Designing a helical minibinder against a Collinsella transposase-like protein

The target was a transposase IS200-like domain-containing protein from Collinsella, and the sequence used may represent just one domain of it.

Target sequence: MPRCAREISLTGYYHVFDRGNSKQIIFEDDSDRYRFLSDISDRFACHDVAVLAWCLMDNHFHLMVDDPFDNLSKSMQCALTAYAKYFNGKTGRTGHLFDNRYSRVAVESDTQAVQLLDYIHLNPVKGALDSLEAYRWSSYKAYQLGYDPFDICDAAPHARYCRGFPSLLRAS

Starting binder, 75 residues: MSREKYEINIFLSIAKRRYRILERQFEETAERLERARGSDPEEAEKLEKRLEFIARKMRNTAESIKRLEELKARL

Here is the predicted structure of the unmutated complex.
């Protein structure tokens, strides 16, 4: 029986996205954002999944992930469950925090990966929330610095395209 | 404690916890590999690739911890 190649990305990379139920805020303050990043860090390490890029908006998030061993569904479920339990307990909220199961889209080439990096990092700029350099809650600074101060993203596979100044985003 | 030092401490805690998780995952995966080599070559090959992935993540995390400790020391 042939295996279904469409369930596995050619690169092992995926765009992961989810949002709050009814577009609700999922991060009320910075403590919530730290907790979400901690839950992602812990659960992805447990399941051999790496984050390549991330952005936290008030009511949704975007990740690019490297999932070479097909563990994304479990790691993401565990992380979102842990975060929702935390947030609902803190706020007294009941019911599902996220609108639906997270979305995932295969990234099929290095070109698509670079385009996704730009998309994720530019999300706050498109929303007129902040400048690219000023927005604290994305992996953009990791790509500028060459390391992630939050230790959330493993920029190494694509850091050569995005390291340092914005000009590296155009060198490829 | 300044905001900068507070944030560095949070991220240092996250990175150090990740390193401990990766160490445990490495040890457990290595034990599984030793058992599989004698009986399941396909499983052994998968486990070898997982060990390489885990080791790379451990090196990256160790470098991040070093940088965070250096930043903290400068504050």
């Amino acid at each position: 029986m042939p295996r279904c190649a469409r369930e596995i990305s050619l690169t092992g990379y995926y765009h992961v996205f989810d949002r709050g139920n009814s577009k609700q805020i999922i991060f009320e303050d910075d403590s919530d954002r730290y907790r979400f990043l901690s839950d992602i860090s812990d659960r992805f390490a447990c399941h051999d999944v790496a984050v390549l890029a991330w952005c936290l908006m008030d009511n949704h998030f975007h990740l690019m992930v490297d999932d070479p061993f097909d563990n994304l569904s479990k790691s993401m479920q565990c992380a979102l469950t842990a975060y929702a339990k935390y947030f609902n307990g803190k706020t007294g909220r009941t019911g599902h925090l996220f609108d639906n199961r997270y979305s995932r889209v295969a990234v099929e080439s290095d070109t698509q990966a670079v385009q996704l990096l730009d998309y994720i990092h530019l999300n706050p700029v498109k929303g007129a929330l902040d400048s690219l350099e000023a927005y604290r809650w994305s992996s953009y600074k990791a790509y500028q610095l060459g390391y992630d101060p939050f230790d959330i993203c493993d920029a190494a596979p694509h850091a050569r395209y995005c390291r340092g100044f914005p000009s590296l985003l155009r060198a490829s | 404690m300044s905001r900068e030092k507070y944030e560095i401490n949070i991220f240092l805690s996250i990175a150090k916890r990740r390193y401990r998780i990766l160490e445990r995952q490495f040890e457990e995966t290595a034990e599984r590999l030793e058992r599989a080599r004698g009986s399941d070559p396909e499983e052994a090959e998968k486990l070898e690739k997982r060990l390489e992935f885990i080791a790379r993540k451990m090196r990256n995390t160790a470098e991040s911890i070093k940088r965070l400790e250096e930043l903290k020391a400068r504050l």

The site took in a helical face of the target (Y34, S38, S41, D42, A45, C46), a neighboring patch of strands and loops (D48, V49, A50, D66, P68, F69), and the loop running from Y147 to D154. The binder lay across it with two helices. All structures and outcomes here were computed, and every verdict on binding is a prediction from a modeled interface, not a measurement. Each variant was built on the running best, initially the starting binder, and compared with it. Mutations always refer to the binder.

The first variant, R18E+L68M, came out far behind in the prediction. On the binder's first helix, R18 had formed a salt bridge with target D151 and hydrogen bonds to its backbone and to target S41, while L68 on the second helix had rested against target P149. The variant could not be placed reliably. A glutamate facing an aspartate plausibly caused repulsion, although the methionine may also have contributed.

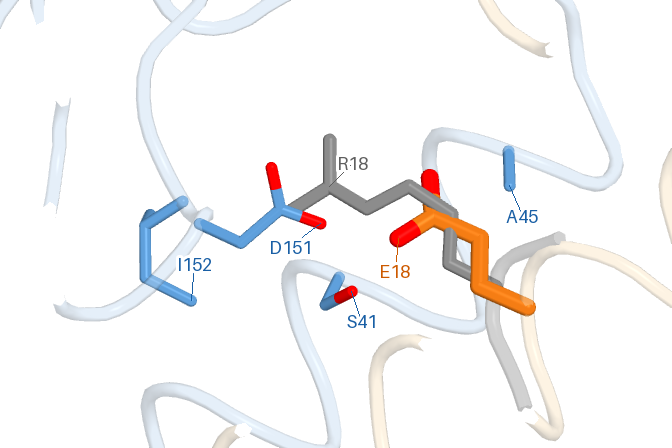
R18E laid onto the earlier design's pose near target S41, A45 and D151, with the old side chain gray, the new one orange and target residues blue. Here and below, any dashes link polar atoms that lie close in one sampled model; the text follows the consensus of the predictions, so the two can differ.

I21V+L71I also finished well behind the running best. Binder I21 had nestled against target D42, A45 and C46, whereas L71 had no consistent partner. No dependable pose emerged. Valine is one carbon shorter than isoleucine and may have underfilled that patch, but its effect was not tested separately.

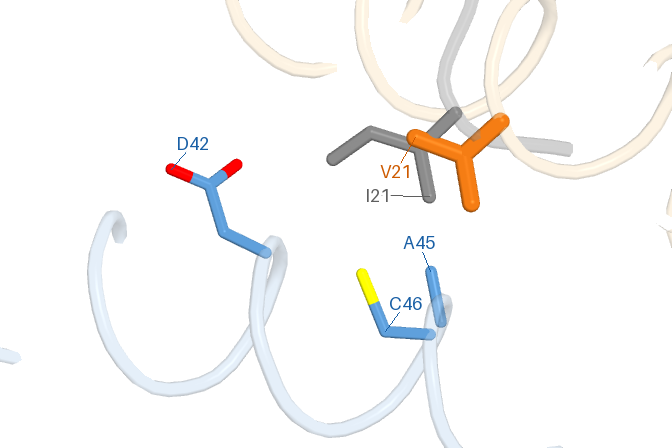
I21V beside target D42, A45 and C46.

With K49F+R56N, the prediction fell far behind. Both second-helix residues had been peripheral, K49 grazing target F69 and R56 grazing target D66 and D154. The new phenylalanine lay against F69, but the asparagine found no lasting partner. Elsewhere, binder N60 reached target P157 and binder K57 left target A50. These modest changes did not clearly explain so large a drop.

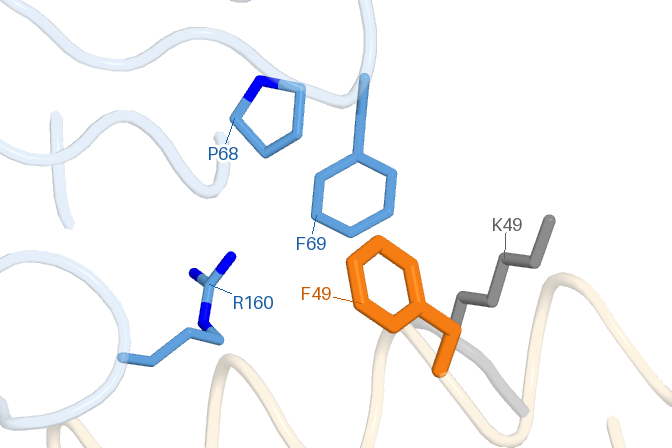
K49F near target P68, F69 and R160.

R50M+S64K came out a long way behind. Binder R50 had paired its charge with target D48 and leaned on F69, and binder S64 had hydrogen-bonded to target D151. The model settled on no convincing arrangement. Methionine cannot form a salt bridge, and lysine, despite complementing an aspartate's charge, may have been too long for the serine's space.

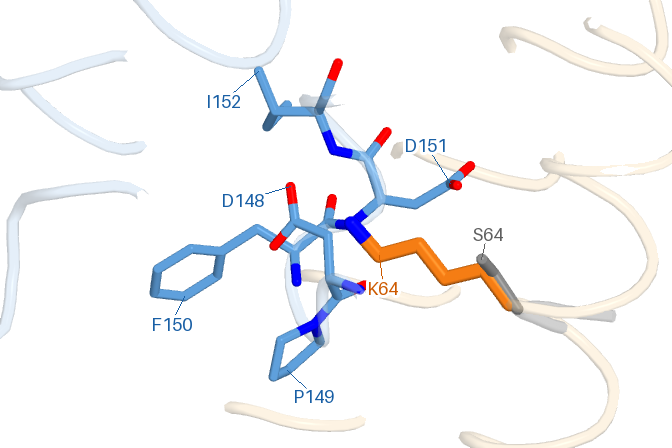
S64K laid onto the earlier design's pose beside the target loop from D148 to I152.

The prediction put K49F+T61Y far behind too. Binder K49 and T61 had only brushed target F69 and D151, respectively, yet the variant had no trustworthy pose. K49F alone had left no such certain signature, since the complex still formed when it accompanied R56N. Suspicion therefore fell on crowding by the bulky tyrosine, without proving it.

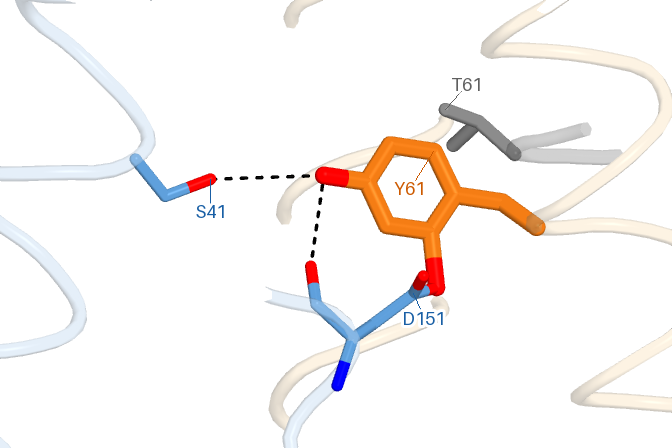
T61Y near target S41 and D151.

E7Q+R56Y trailed the running best by a wide margin. Near the start of the first helix, E7 had lain against target Y34, hydrogen-bonded to it and formed a salt bridge with target R136. The binder now took a different pose, with Q7 touching target V114 and F165 and hydrogen-bonding to D118, while Y56 had no regular partner. Removing the charge may have loosened the original placement, though either mutation could have been responsible.

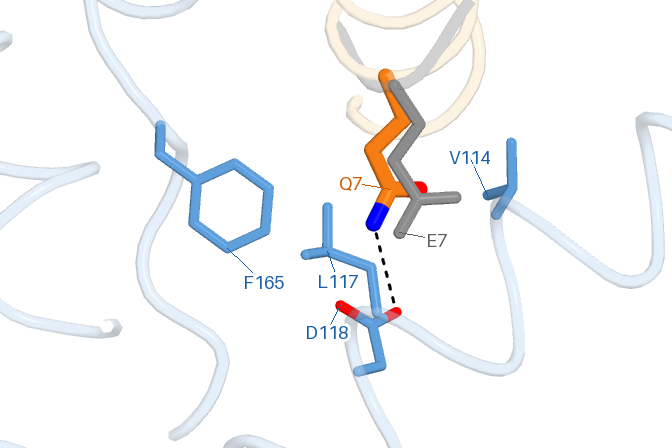
E7Q near target V114, D118 and F165, with the old binder laid onto the new pose.

F11Y+S64M came out far behind in the prediction. Binder F11 had sat against the rings of target Y34 and F150, and S64 had offered its hydroxyl to target D151. No reliable complex was found. As with S64K, a long side chain had replaced the serine, which suggested limited room there and left the tyrosine's own effect unknown.

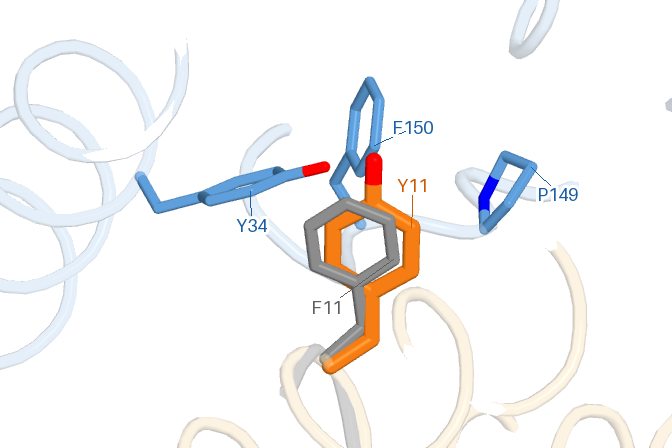
F11Y laid onto the earlier design's pose near target Y34, P149 and F150.

The single mutation R67I came out behind, by a more moderate margin. Isoleucine kept the arginine's contact with target Y147, but on the other helix binder E7 and F11 lost their close fit against target Y34. The shorter, branched side chain may have altered how the whole binder was seated.

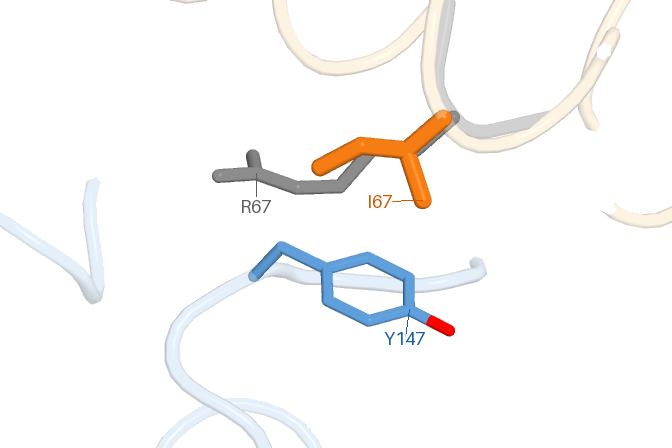
R67I beside target Y147.

E7D left the design far behind in the prediction. Aspartate preserved both the hydrogen bond to target Y34 and the salt bridge with target R136, but no longer lay snugly against Y34. Binder T61 gained contact with target D151, while binder K57 lost target A50. Charge alone was evidently insufficient, and glutamate's extra methylene and greater helix propensity probably both helped.

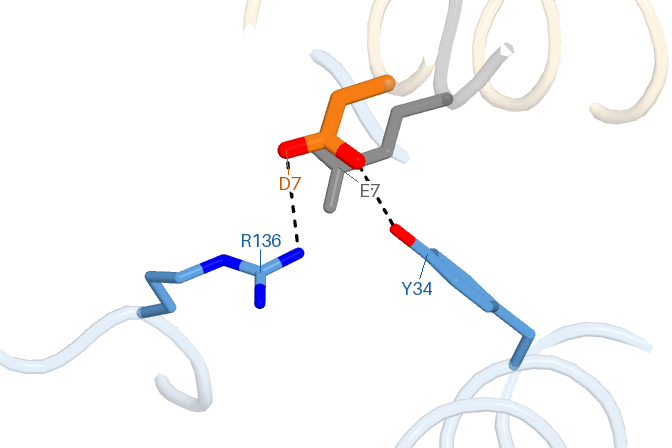
E7D beside target Y34 and R136.

R67P came out far behind as well. Where the arginine had rested on target Y147, there was now a residue lacking the backbone NH needed for helical hydrogen bonding. The variant had no credible pose, consistent with proline distorting the second helix.

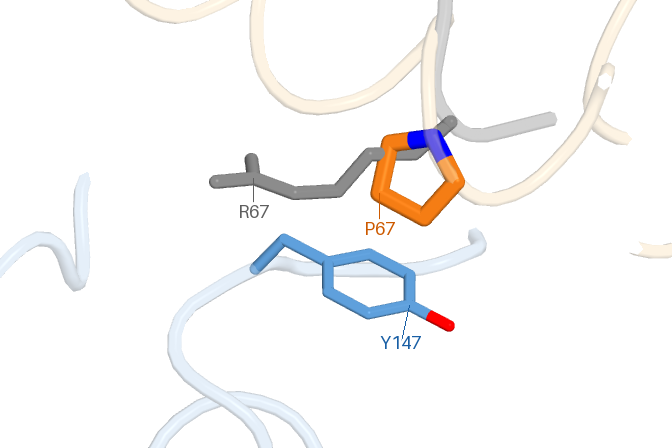
R67P beside target Y147.

I14A, too, landed far behind the running best. Binder I14 had pressed against target S38, and trimming it to a methyl group left the model unable to place the binder with confidence. Although its partner was polar, the isoleucine apparently supplied nonpolar bulk that the middle of the first helix needed.

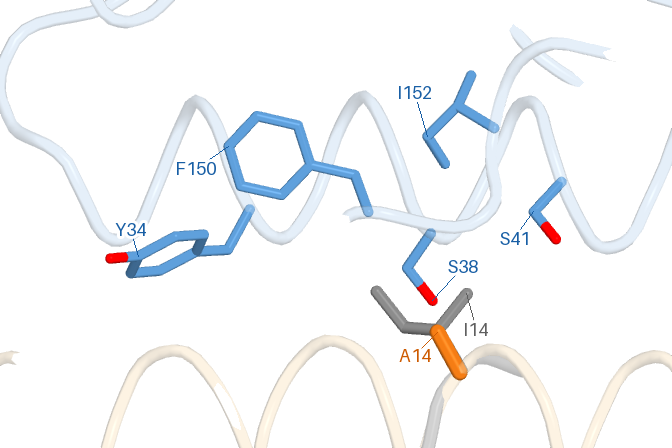
I14A laid onto the earlier design's pose near target Y34, S38, S41 and F150.

D40S+K57Y came out ahead in the prediction and became the running best. Position 40, in a binder loop, had no stable target contact before or after. On the second helix, Y57 kept the lysine's contact with target A50 and added a hydrogen bond to target D66. Binder N60 settled against target D154 and binder L71 against target Y147, though binder R18 lost its bond to target S41. Tyrosine, offering both a ring and a hydroxyl, was the likelier source of the gain, but was not tested alone.

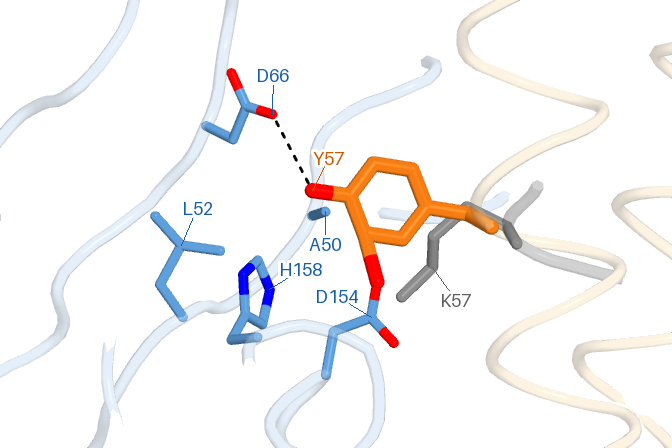
K57Y near target A50, L52, D66 and D154.

Built on that design, R18Y+Y57H fell far behind. Y18 touched target A45 as the arginine had, and H57 retained the contacts with target A50 and D66, but the pose shifted. Binder I14 moved from target S38 to L37, and binder F11 and L71 reached target W54 and L145, respectively. Binder E7 lost its bond to target Y34, and binder A15 left target D151. Removing a positive charge from this acidic neighborhood may have unsettled the first helix, though the histidine could have shared responsibility.

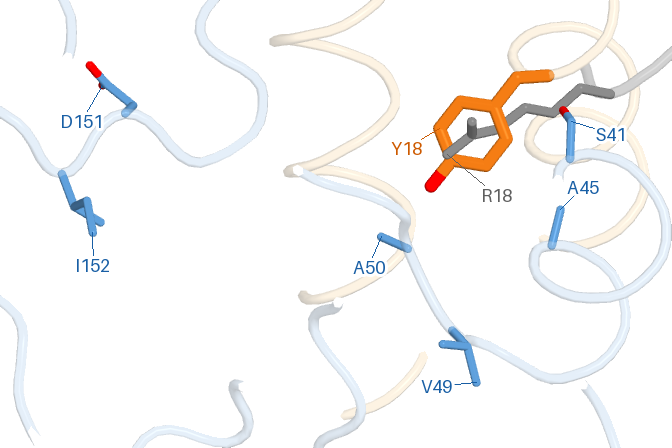
R18Y near target S41, A45, V49 and D151.

Next, R17E came out far behind in the prediction. Binder R17 had donated a hydrogen bond to target S38 and formed a salt bridge with target D42. With the charge reversed, no dependable pose remained, most likely because an attraction to D42 had become a repulsion.

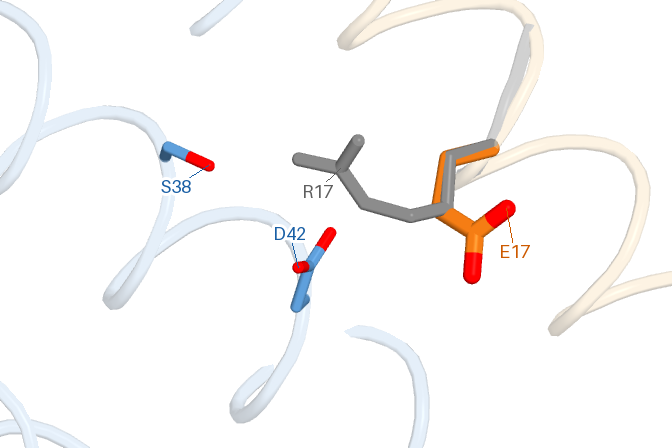
R17E laid onto the earlier design's pose beside target S38 and D42.

R17N+I21Y likewise ended a long way behind. This variant also lacked a reliable placement. Asparagine had neither the charge nor the reach of the arginine that had engaged target S38 and D42. Tyrosine, meanwhile, may have been too large where isoleucine had fitted against target D42, A45 and C46. The two effects could not be separated.

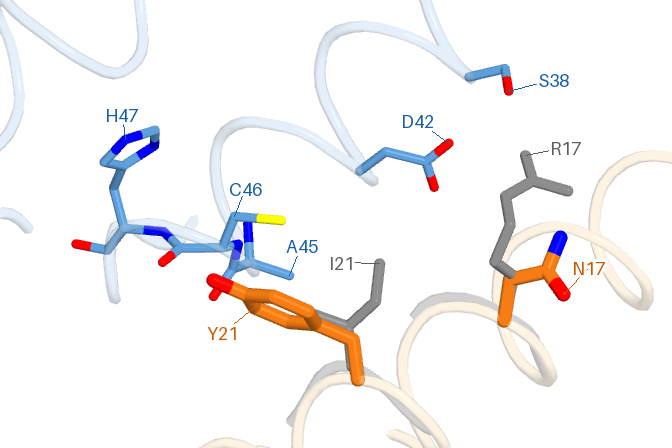
R17N+I21Y laid onto the earlier design's pose near target S38, D42, A45 and C46.

R56G came out ahead and was carried forward. In the running best, R56 had formed a salt bridge with target D66, which glycine gave up without making a contact of its own. However, binder R18 regained its hydrogen bond to target S41 and binder Q25 gained one to target D48, while binder R3 lost touch with target R136. The binder may have settled more comfortably, though the contacts did not reveal why. Asparagine and tyrosine here had accompanied losses, but each with a second mutation and before Y57 was present.

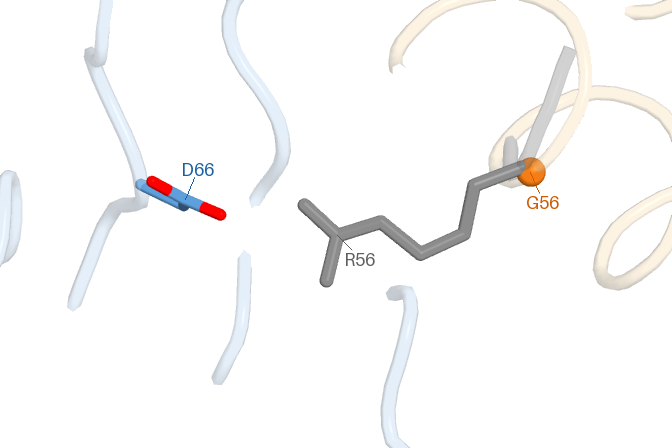
R56G beside target D66.

I14E+R50Q dropped far behind the new running best. Binder I14 had been in contact with target S38, and binder R50 with target F69. The model found no secure pose. As with I14A, nonpolar bulk was lost, and this time a negative charge also arrived near target D42 and D151. The glutamine may have added to the damage.

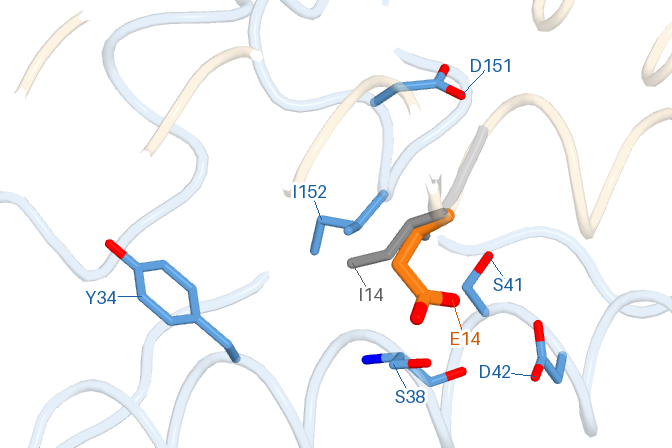
I14E laid onto the earlier design's pose near target S38, S41, D42 and D151.

F11Y+F53W came out ahead in the prediction and replaced the running best. Binder F53 had covered target D48, P68 and F69. Tryptophan kept these, extended to V49, A50 and D66, and hydrogen-bonded to D66, as its indole NH allows. The pose shifted, and Y11 stayed on target Y34 while trading L37, F150 and I152 for Y147, D148 and P149. Binder R3, I8 and I14 gained contact with target R136, Y147 and P149, respectively. Binder Y57 lost a bond to the backbone of target V49, and binder R67 left target Y147. Neither mutation could claim sole credit, but F11Y, earlier a loser alongside S64M, was clearly tolerated in this setting.

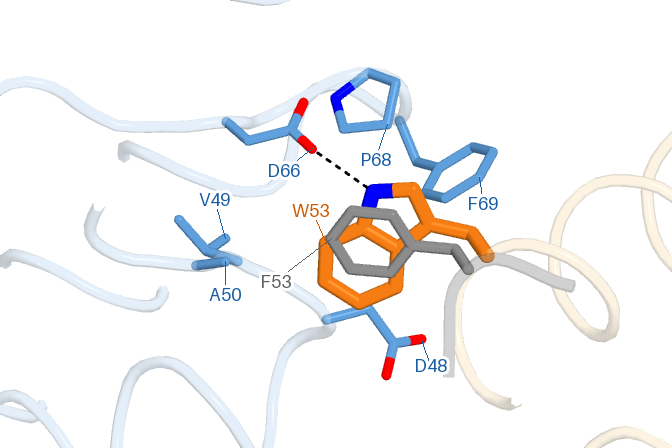
F53W among target D48, V49, A50, D66, P68 and F69.

The best design overall thus carried F11Y+D40S+F53W+R56G+K57Y. It came out far ahead of the starting binder in the prediction, with a confidently modeled interface.

Final sequence: MSREKYEINIYLSIAKRRYRILERQFEETAERLERARGSSPEEAEKLEKRLEWIAGYMRNTAESIKRLEELKARL

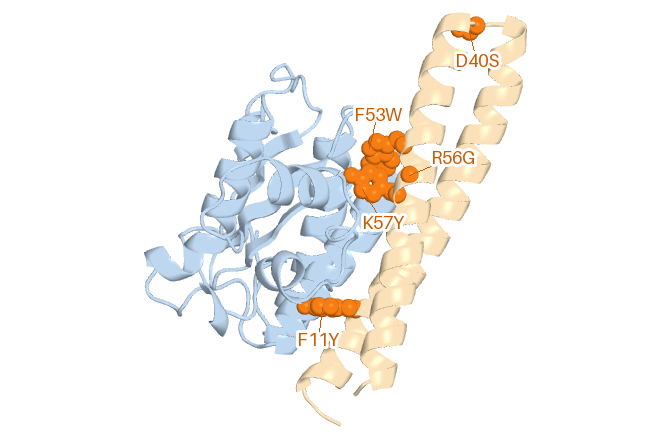
The whole final complex, with the target pale blue, the binder pale orange and side chains that differ from the start shown as orange spheres.

For this target, the predictions favored a first helix that combined nonpolar fit with long charged side chains. Glutamate suited binder position 7 beside target Y34, and an aromatic ring at 11 spanned Y34 and the target loop around P149. Isoleucines at binder positions 14 and 21 fitted the target's helical face, while arginines at 17 and 18 complemented target D42 and D151. The evidence was most direct at 7, 14 and 17, where single mutations were tested.

On the second helix, the favored design placed tryptophan at 53 and tyrosine at 57, both covering target A50 and hydrogen-bonding to target D66, with glycine at 56. It retained arginine at 50 for target D48 and F69, small polar residues at 61 and 64, and arginine at 67, which ended up paired with target D154. The predictions argued against acidic residues at 14, 17 or 18, shorter side chains at 7 or 14, and isoleucine or proline at 67. More tentatively, because the evidence came from paired mutations, they disfavored resizing position 21 or adding bulk at 61 and 64.